Side-chain swaps in a minibinder against a Pacificispira spongiicola thioesterase

The target is a thioesterase from Pacificispira spongiicola, possibly a single domain of it.

Target sequence: MLPNDGDLSLPLSLACPIEWTDYNGHMNVAYYARAFDIASAAFLSSTESPAAPLTLLRSRIDYRREVLEGAELRFDIRILPSAPDSGPHLAIFMMARPENGAESYLAAVEQREFRRP

Starting binder, 73 residues: LKLFPDSDLSEPSTQIGYDEERNKLYVPITPNFEGDYLLIFGNRISKEEVKEQFREVLKPYGADVEFIFRQIQ

A model of the two together, with the target as the first chain:
């Protein structure tokens, strides 16, 4: 699954801090999930009612490329088809821009599903 | 064991997943595995390390995370 022009680019920007990296300077696998969770929360706060909080039901992260310390992370969102009584289904595209100014690349993709209370 | 049946595995990548109904992390196995280690970008990570890292990240959602690692022959 690849991002396209129809996806919503979030205004959120994160830098990959050294605290998220392993001894090789690569972002460890759990902080990909943490970054997706931050992006998901930002998106949902703009589109969902706060009176009905959502619970994460499922997540799948497809790890495409490493992320180095200092990389800028940006996120594109795609709303996926979902069952009528389920919570939203999202595809979230993590776009990384290296600190050295190289072109942005797709670092990972998350598909996540929520349960409504 | 396959928790995400329509996974696109045509590209060489590693997938790590969570399923609250199964209360587990799921790792689709790729050809580049070494026994009980997952290979991500040439780095080895144990199933216990992955489980611990994801437990902390998922903790605010009340998830009780258990990791399943499967070696494909």
């Amino acid at each position: 699954m690849l991002p396209n022009d129809g996806d919503l680019s979030l205004p959120l920007s994160l830098a990959c801090p050294i605290e998220w990296t392993d001894y090789n300077g690569h972002m460890n696998v759990a902080y990909y999930a943490r970054a997706f969770d931050i992006a998901s929360a930002a998106f949902l706060s703009s589109t969902e009612s706060p009176a009905a909080p959502l619970t994460l039901l499922r997540s799948r992260i497809d790890y495409r490329r490493e992320v180095l310390e200092g990389a800028e992370l940006r996120f594109d969102i795609r709303i996926l088809p979902s069952a009528p009584d389920s919570g939203p289904h999202l595809a979230i595209f993590m776009m990384a821009r290296p600190e050295n100014g190289a072109e942005s690349y797709l670092a990972a993709v998350e598909q996540r599903e929520f349960r409504r209370p | 064991l396959k928790l995400f049946p329509d996974s696109d595995l045509s590209e060489p990548s590693t997938q790590i997943g969570y399923d609250e109904e199964r209360n587990k992390l799921y790792v689709p196995i790729t050809p580049n595995f070494e026994g009980d280690y997952l290979l991500i970008f040439g780095n080895r990570i144990s199933k216990e390390e992955v489980k611990e890292q994801f437990r902390e990240v998922l903790k605010p959602y009340g998830a009780d995370v258990e990791f399943i690692f499967r070696q494909i022959q």

All structures and binding outcomes here are computed predictions, and none has been checked by experiment.

Problem: The starting binder is the parent. How would F54L, in its first helix, change its engagement with the target?

Solution: It weakens predicted engagement. F54 rests against V29, A30 and A33 on a target helix, whereas the leucine design has no reliable pose. Such small hydrophobic residues probably need a broad ring to cover them.

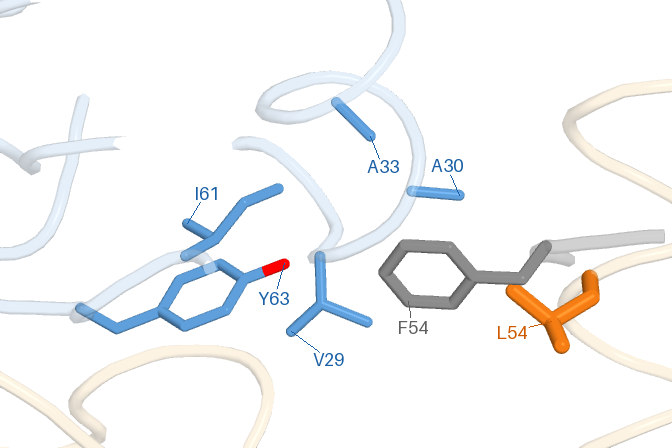
F54L laid onto the parent's pose near target V29, A30, A33, I61 and Y63, with the old side chain gray, the new one orange and target residues blue. Each close-up shows one of several predicted models, with close polar atoms joined by dashes; the text follows the consensus of the predictions, so the two can differ.

Problem: Is binding lost or gained with F54M, at the same helix position?

Solution: Predicted binding declines, and again the binder cannot be placed with certainty. Methionine is hydrophobic, but its flexible chain seems a poor substitute for a rigid ring against target V29, A30 and A33.

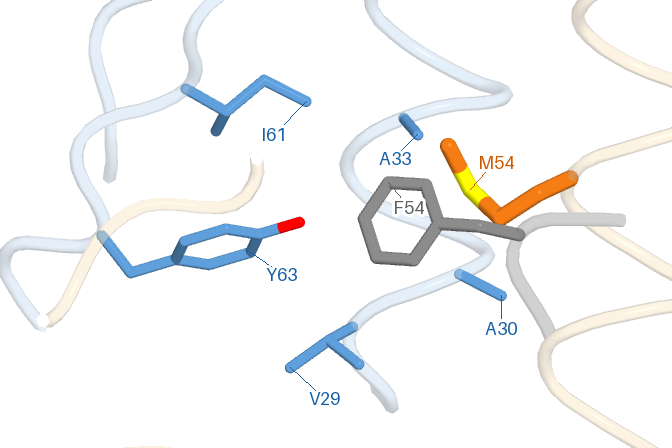
F54M with target V29, A30, A33, I61 and Y63.

Problem: Is S7V, in the binder's N-terminal loop, an improvement or a regression?

Solution: Neither; it is predicted to perform on par, and the parent stays. S7 has no consistent partner, while valine touches target M1. Binder F4 also reaches target V109, and binder D6 forms a salt bridge with target R78, but these additions bring no clear benefit.

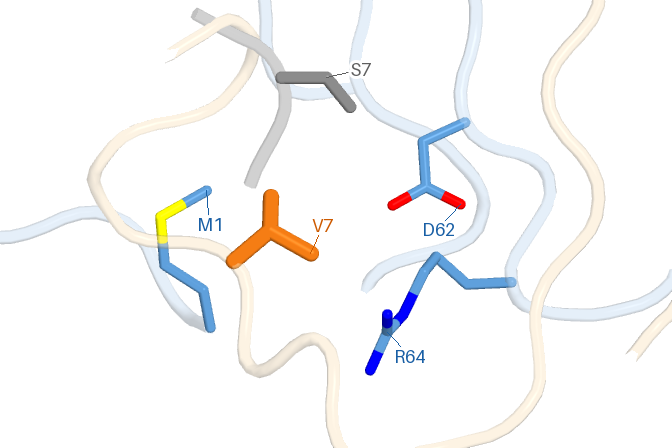
S7V near target M1, D62 and R64, with the old binder laid onto the new pose.

Problem: Were the binder to carry N43R, in its fourth strand, how would it fare against the target?

Solution: Likely better than the parent. N43 hydrogen-bonds to N24 and H26 in a target loop. Arginine keeps the bond to H26 and lies against both residues, so its length may add useful surface, while its charge may suit the nearby target D22. Elsewhere, binder L9 gains packing on target R58 and R60, though binder T14 loses its backbone bond to target Y63. The N43R design becomes the parent.

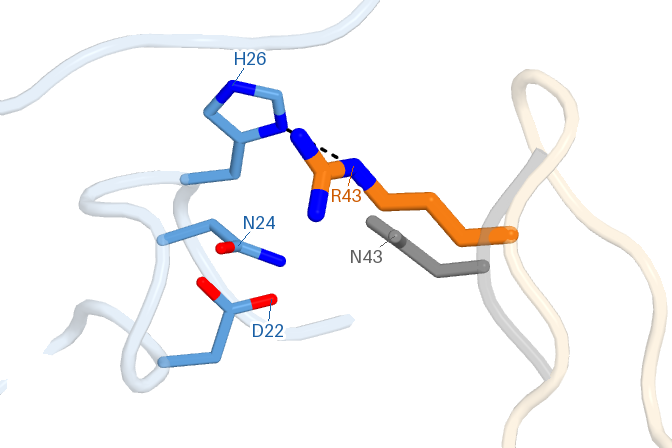
N43R with target D22, N24 and H26.

Problem: Does V57I, in the binder's first helix, give enhanced affinity over the new parent?

Solution: No, predicted affinity is diminished. V57 sits against target A30, Y31 and R34. Isoleucine keeps A30 and R34 but leaves Y31, and binder Q15 comes off target R60. The extra carbon may fit awkwardly where the two helices meet.

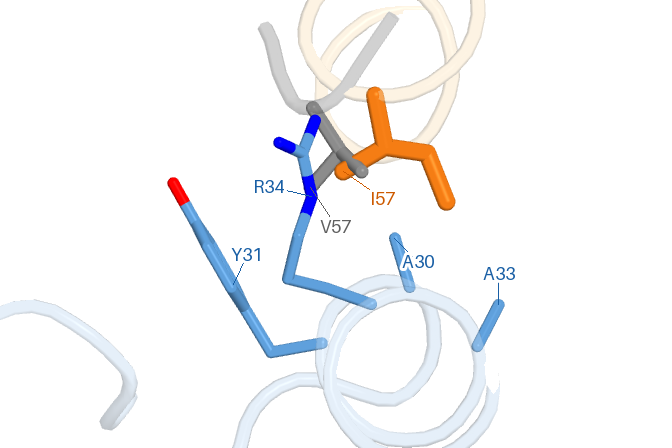
V57I with target A30, Y31, A33 and R34.

Problem: Pick the right word for binding when F54L is made in the parent carrying R43: stronger or weaker?

Solution: Much weaker, by prediction. The parent's F54 covers target V29 and A30, and with leucine there is once more no dependable pose. R43 apparently cannot make up for the missing ring.

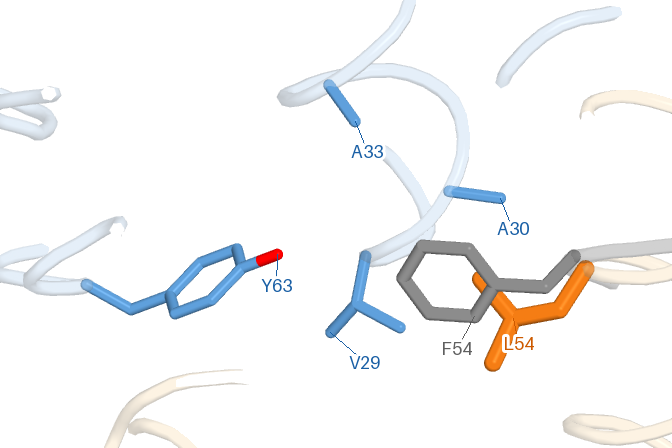
F54L with target V29, A30, A33 and Y63.

Problem: How would F4M, in the binder's N-terminal loop, change its engagement with the target?

Solution: It greatly weakens predicted engagement. F4 lies against target D62, V109 and Q111, with a backbone hydrogen bond to Q111. Methionine finds no lasting contact, and binder L1 and L9 also let go. Binder S13 and T14 gain hydrogen bonds to target D62 and Y63, but these do not rescue the design.

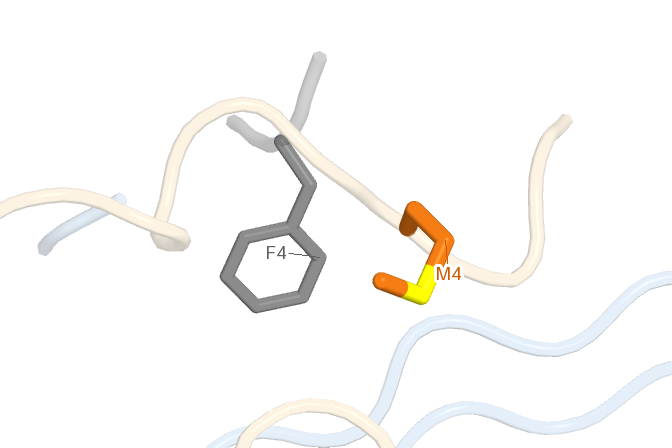
F4M with the old binder laid onto the new pose and no target residue near enough to draw.

Problem: Is binding lost or gained with E21L, in the loop after the binder's first strand?

Solution: Predicted binding declines steeply. E21 leans on target L57 and forms a salt bridge with target R58, while the leucine design yields no trustworthy pose. Leucine cannot pair with arginine's positive charge, which may explain the loss.

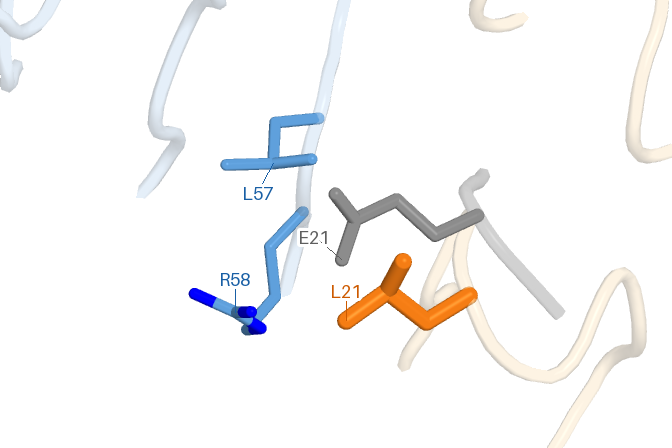
E21L with target L57 and R58.

Problem: Is F54Y, in the binder's first helix, an improvement or a regression?

Solution: A predicted regression. Tyrosine keeps the contact with target A30 and adds a hydrogen bond to target Y63, but gives up phenylalanine's packing on target V29. The hydroxyl probably draws the ring away from its best hydrophobic fit.

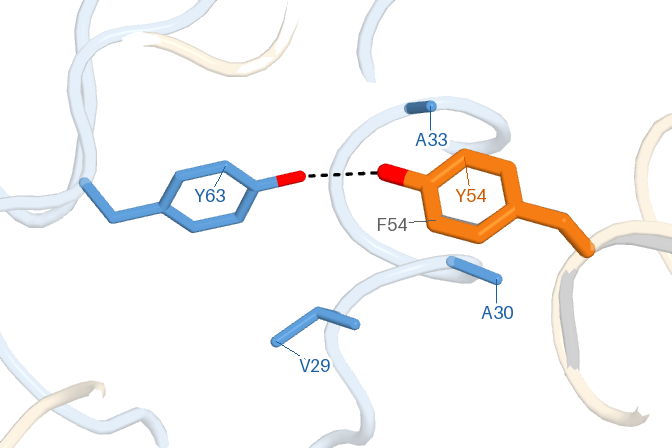
F54Y with target V29, A30, A33 and Y63.

Problem: Were the binder to carry I16G, in its first strand, how would it fare?

Solution: Likely far worse than the parent. I16 pairs its backbone with target I61 and sets its side chain against target V29 and Y63. With glycine, no convincing pose emerges. Glycine removes that side chain and probably loosens the strand that must line up with the target's.

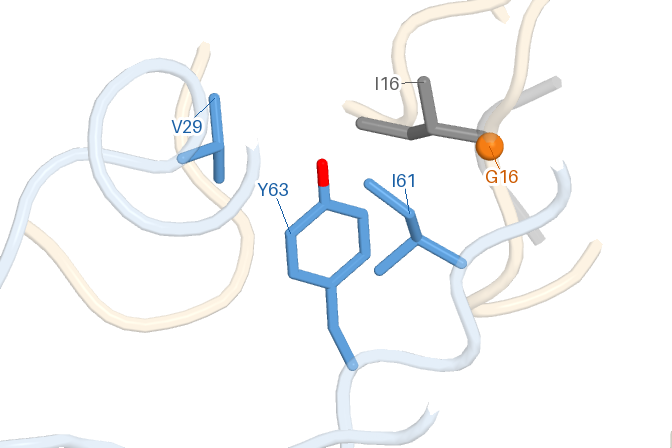
I16G with target V29, I61 and Y63.

Problem: Does F4H, in the binder's N-terminal loop, give enhanced affinity?

Solution: No, predicted affinity is comparable, and the parent stays. The pose moves, and histidine only grazes target S104 and Y105 in place of phenylalanine's contacts with D62, V109 and Q111. Those contacts therefore look dispensable, and their loss does not explain why methionine fares so much worse.

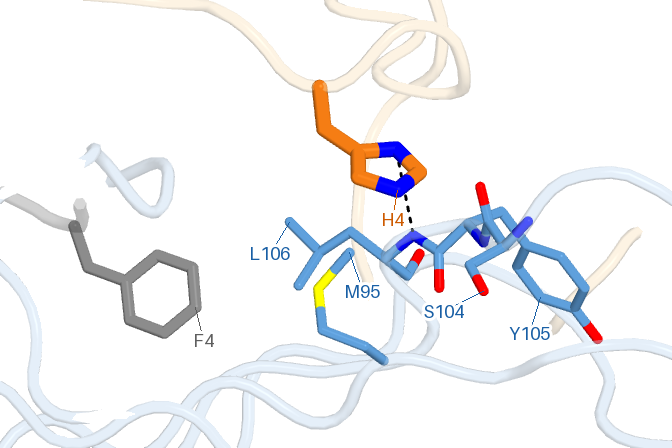
F4H near target M95, S104, Y105 and L106, with the old binder laid onto the new pose.

Problem: Pick the right word for binding with G17V, in the binder's first strand: stronger or weaker?

Solution: Much stronger, by prediction. Glycine hardly reaches target S59 and R60, whereas valine packs against R60. Binder S13 regains its hydrogen bond to target D62, and binder T14 its backbone bond to target Y63, while binder L1 and L9 detach. Valine branches at its beta carbon and favors an extended backbone, so it plausibly steadies the strand as well as adding contact. This design, carrying V17 and R43, becomes the parent.

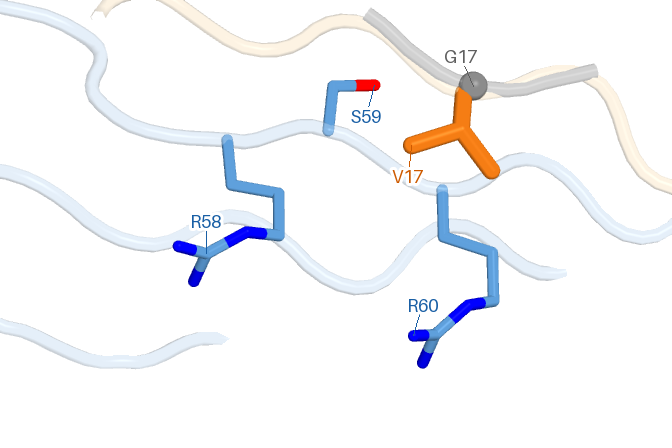
G17V with target R58, S59 and R60.

Problem: How would the loop swap S7V change engagement in the parent carrying V17?

Solution: It weakens predicted engagement. Serine has no regular partner, and valine now touches target F93. The contacts do not explain the decline, but in neither parent does a new hydrophobic contact from this position help.

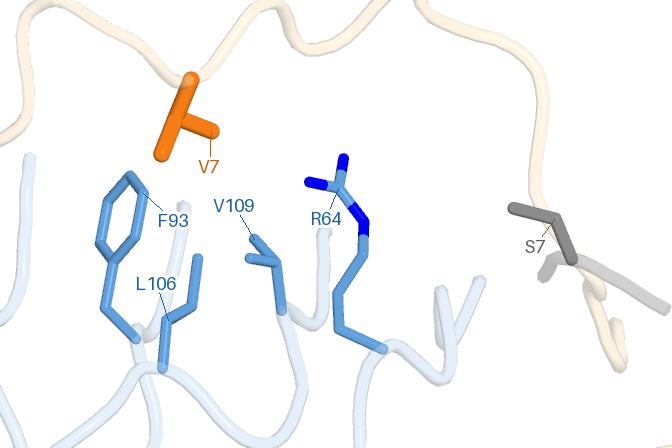
S7V near target R64, F93, L106 and V109, with the old binder laid onto the new pose.

Problem: Is binding lost or gained with V17K, in the binder's first strand?

Solution: Predicted binding declines sharply. Valine's packing on target R60 disappears, lysine settles on nothing, and the pose changes. Binder S13, T14 and Q15 lose contacts with target D62 and Y63. Lysine may be repelled by the target's R58 and R60, and it probably supports the strand less well.

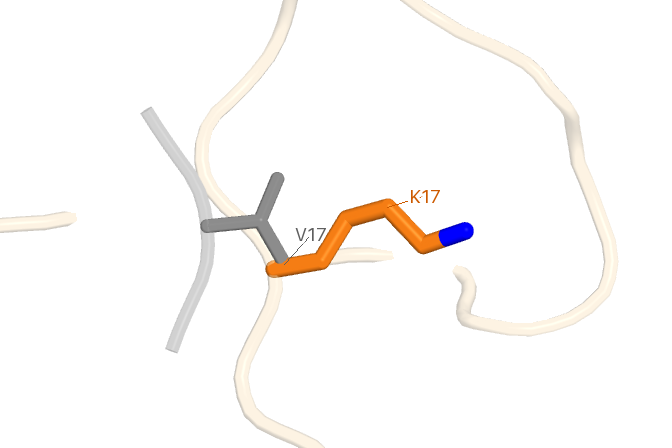
V17K with the old binder laid onto the new pose and no target residue near enough to draw.

Problem: Is T30Q, in the binder's second strand, an improvement or a regression?

Solution: Neither; the prediction puts it level with the parent, which stays. Neither threonine nor glutamine holds a contact with the target, consistent with a position that tolerates a polar exchange.

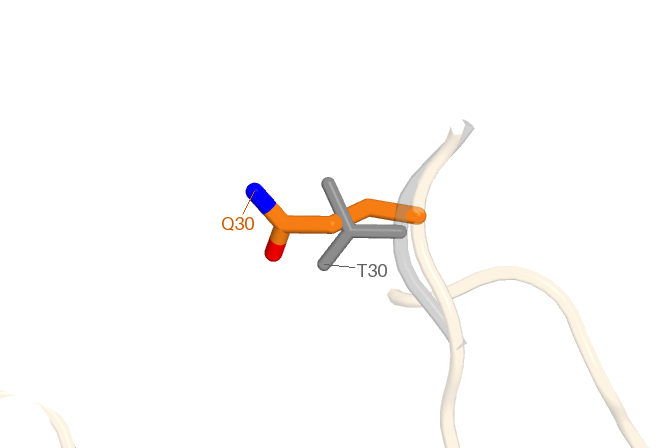
T30Q, with no target residue near enough to draw.

Problem: Were the binder to carry E52K, in its first helix, how would it fare?

Solution: Likely far worse than the parent. Neither side chain engages the target steadily, yet binder S13 and T14 lose their hydrogen bonds to target D62 and Y63. Local contacts do not account for this. Reversing the charge might disturb the binder itself or its attraction to an arginine-rich target surface.

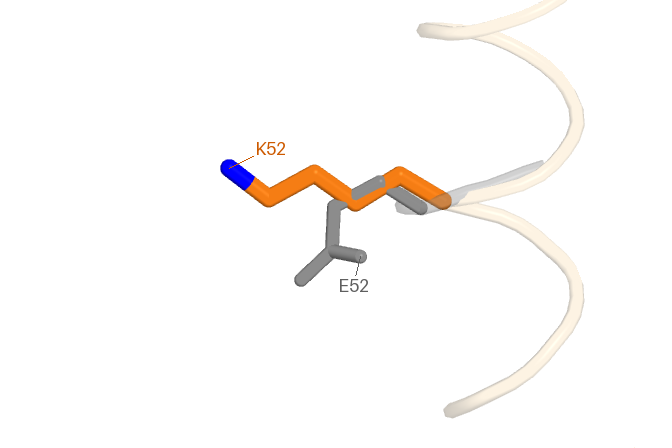
E52K, with no target residue near enough to draw.

Problem: Does F54W, in the binder's first helix, give enhanced affinity?

Solution: No, predicted affinity is greatly diminished. Tryptophan lies on target A30 and A33 instead of V29 and A30, and binder S13, T14 and Q15 lose contacts with target D62 and Y63. The larger ring may nudge the binder out of position. Taken with leucine, methionine and tyrosine, this suggests a site closely matched to phenylalanine.

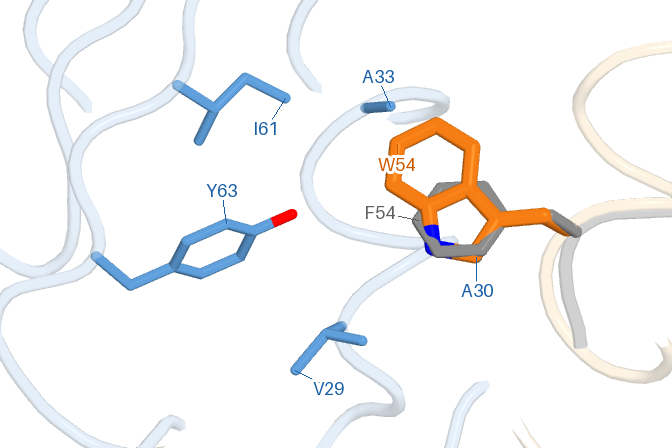
F54W with target V29, A30, A33, I61 and Y63.

Problem: Pick the right word for binding with V57T, in the binder's first helix: stronger or weaker?

Solution: Much weaker, by prediction. Threonine keeps valine's contact with target A30 and adds Y31, but binder S13 and T14 lose their hydrogen bonds. It matches valine's shape while bringing a hydroxyl to a nonpolar contact. Since isoleucine also falls short, the position seems to need both small size and hydrophobicity.

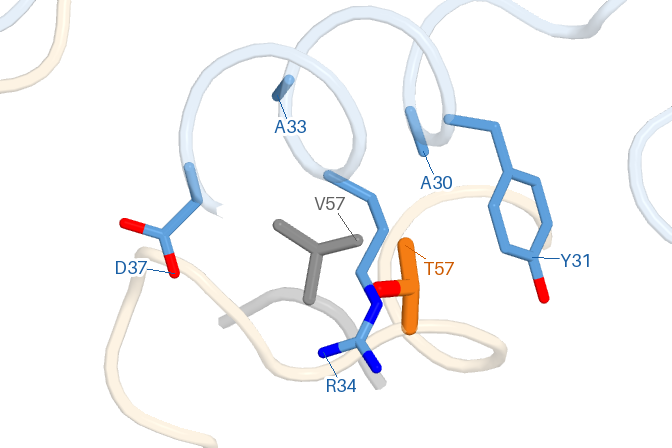
V57T with target A30, Y31, A33, R34 and D37.

Problem: How would I16L, in the binder's first strand, change its engagement with the target?

Solution: It greatly weakens predicted engagement. Leucine keeps both the backbone bond to target I61 and the packing on target Y63, and binder D19 and E21 even gain salt bridges to target R58. The contacts therefore do not explain the drop. Leucine, like glycine, lacks isoleucine's beta branch, which may matter for strand shape.

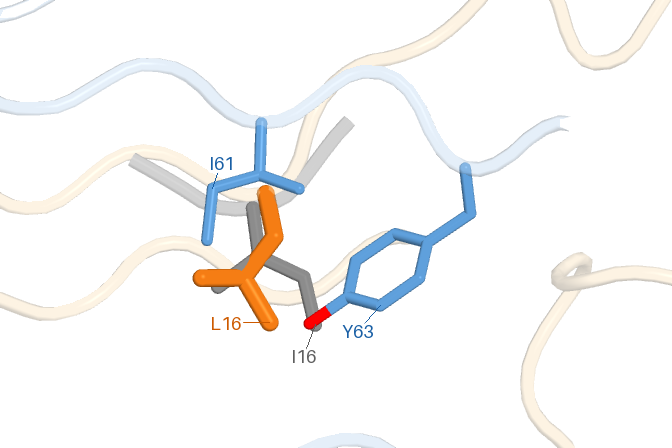
I16L with target I61 and Y63.

The best design overall carries G17V/N43R. It has a confidently modelled interface and is predicted to bind far better than the starting binder.

Final sequence: LKLFPDSDLSEPSTQIVYDEERNKLYVPITPNFEGDYLLIFGRRISKEEVKEQFREVLKPYGADVEFIFRQIQ

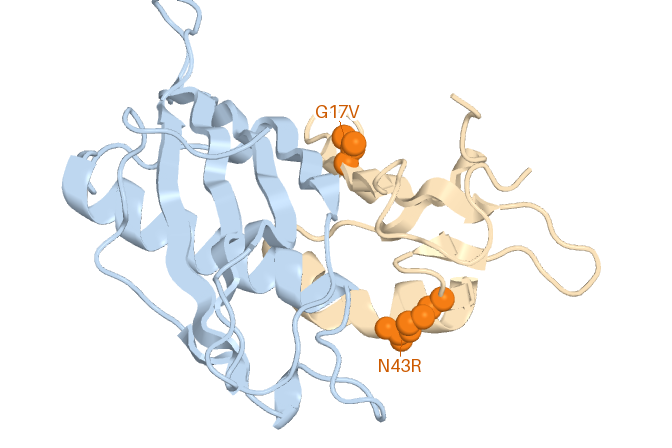
The whole final complex, with the target pale blue, the binder pale orange and the side chains that differ from the start as orange spheres.

The predictions favor a binder that lays a strand along the target's L57 to Y63 segment. Binder T14, I16, Y18 and E20 pair their backbones with target Y63, I61, S59 and L57. Beta-branched hydrophobic residues do best in the middle, with isoleucine at 16 and valine at 17 against target R60. At the ends, binder S13 hydrogen-bonds to target D62 and binder E20 forms a salt bridge with target R115. Glutamate is preferred to leucine at 21, although its bridge to target R58 is not a steady feature of the best design.

Against the target helix bearing V29 and A30, the predictions favor phenylalanine at 54 and a small, nonpolar valine at 57. Arginine suits position 43, where it forms a salt bridge with target D22 in the best design. Binder I40 and F41 pack around target Y63, binder Q53 meets target N28 and V29, and binder Y61 hydrogen-bonds to target D37, though no swap tests these positions.

The predictions argue against glycine at 16 or 17, leucine at 16, lysine at 17 or 52, and changes of size or polarity at 54 and 57. They give no reason to pursue extra contacts from the binder's N-terminal loop, where no swap helps and methionine at 4 is costly.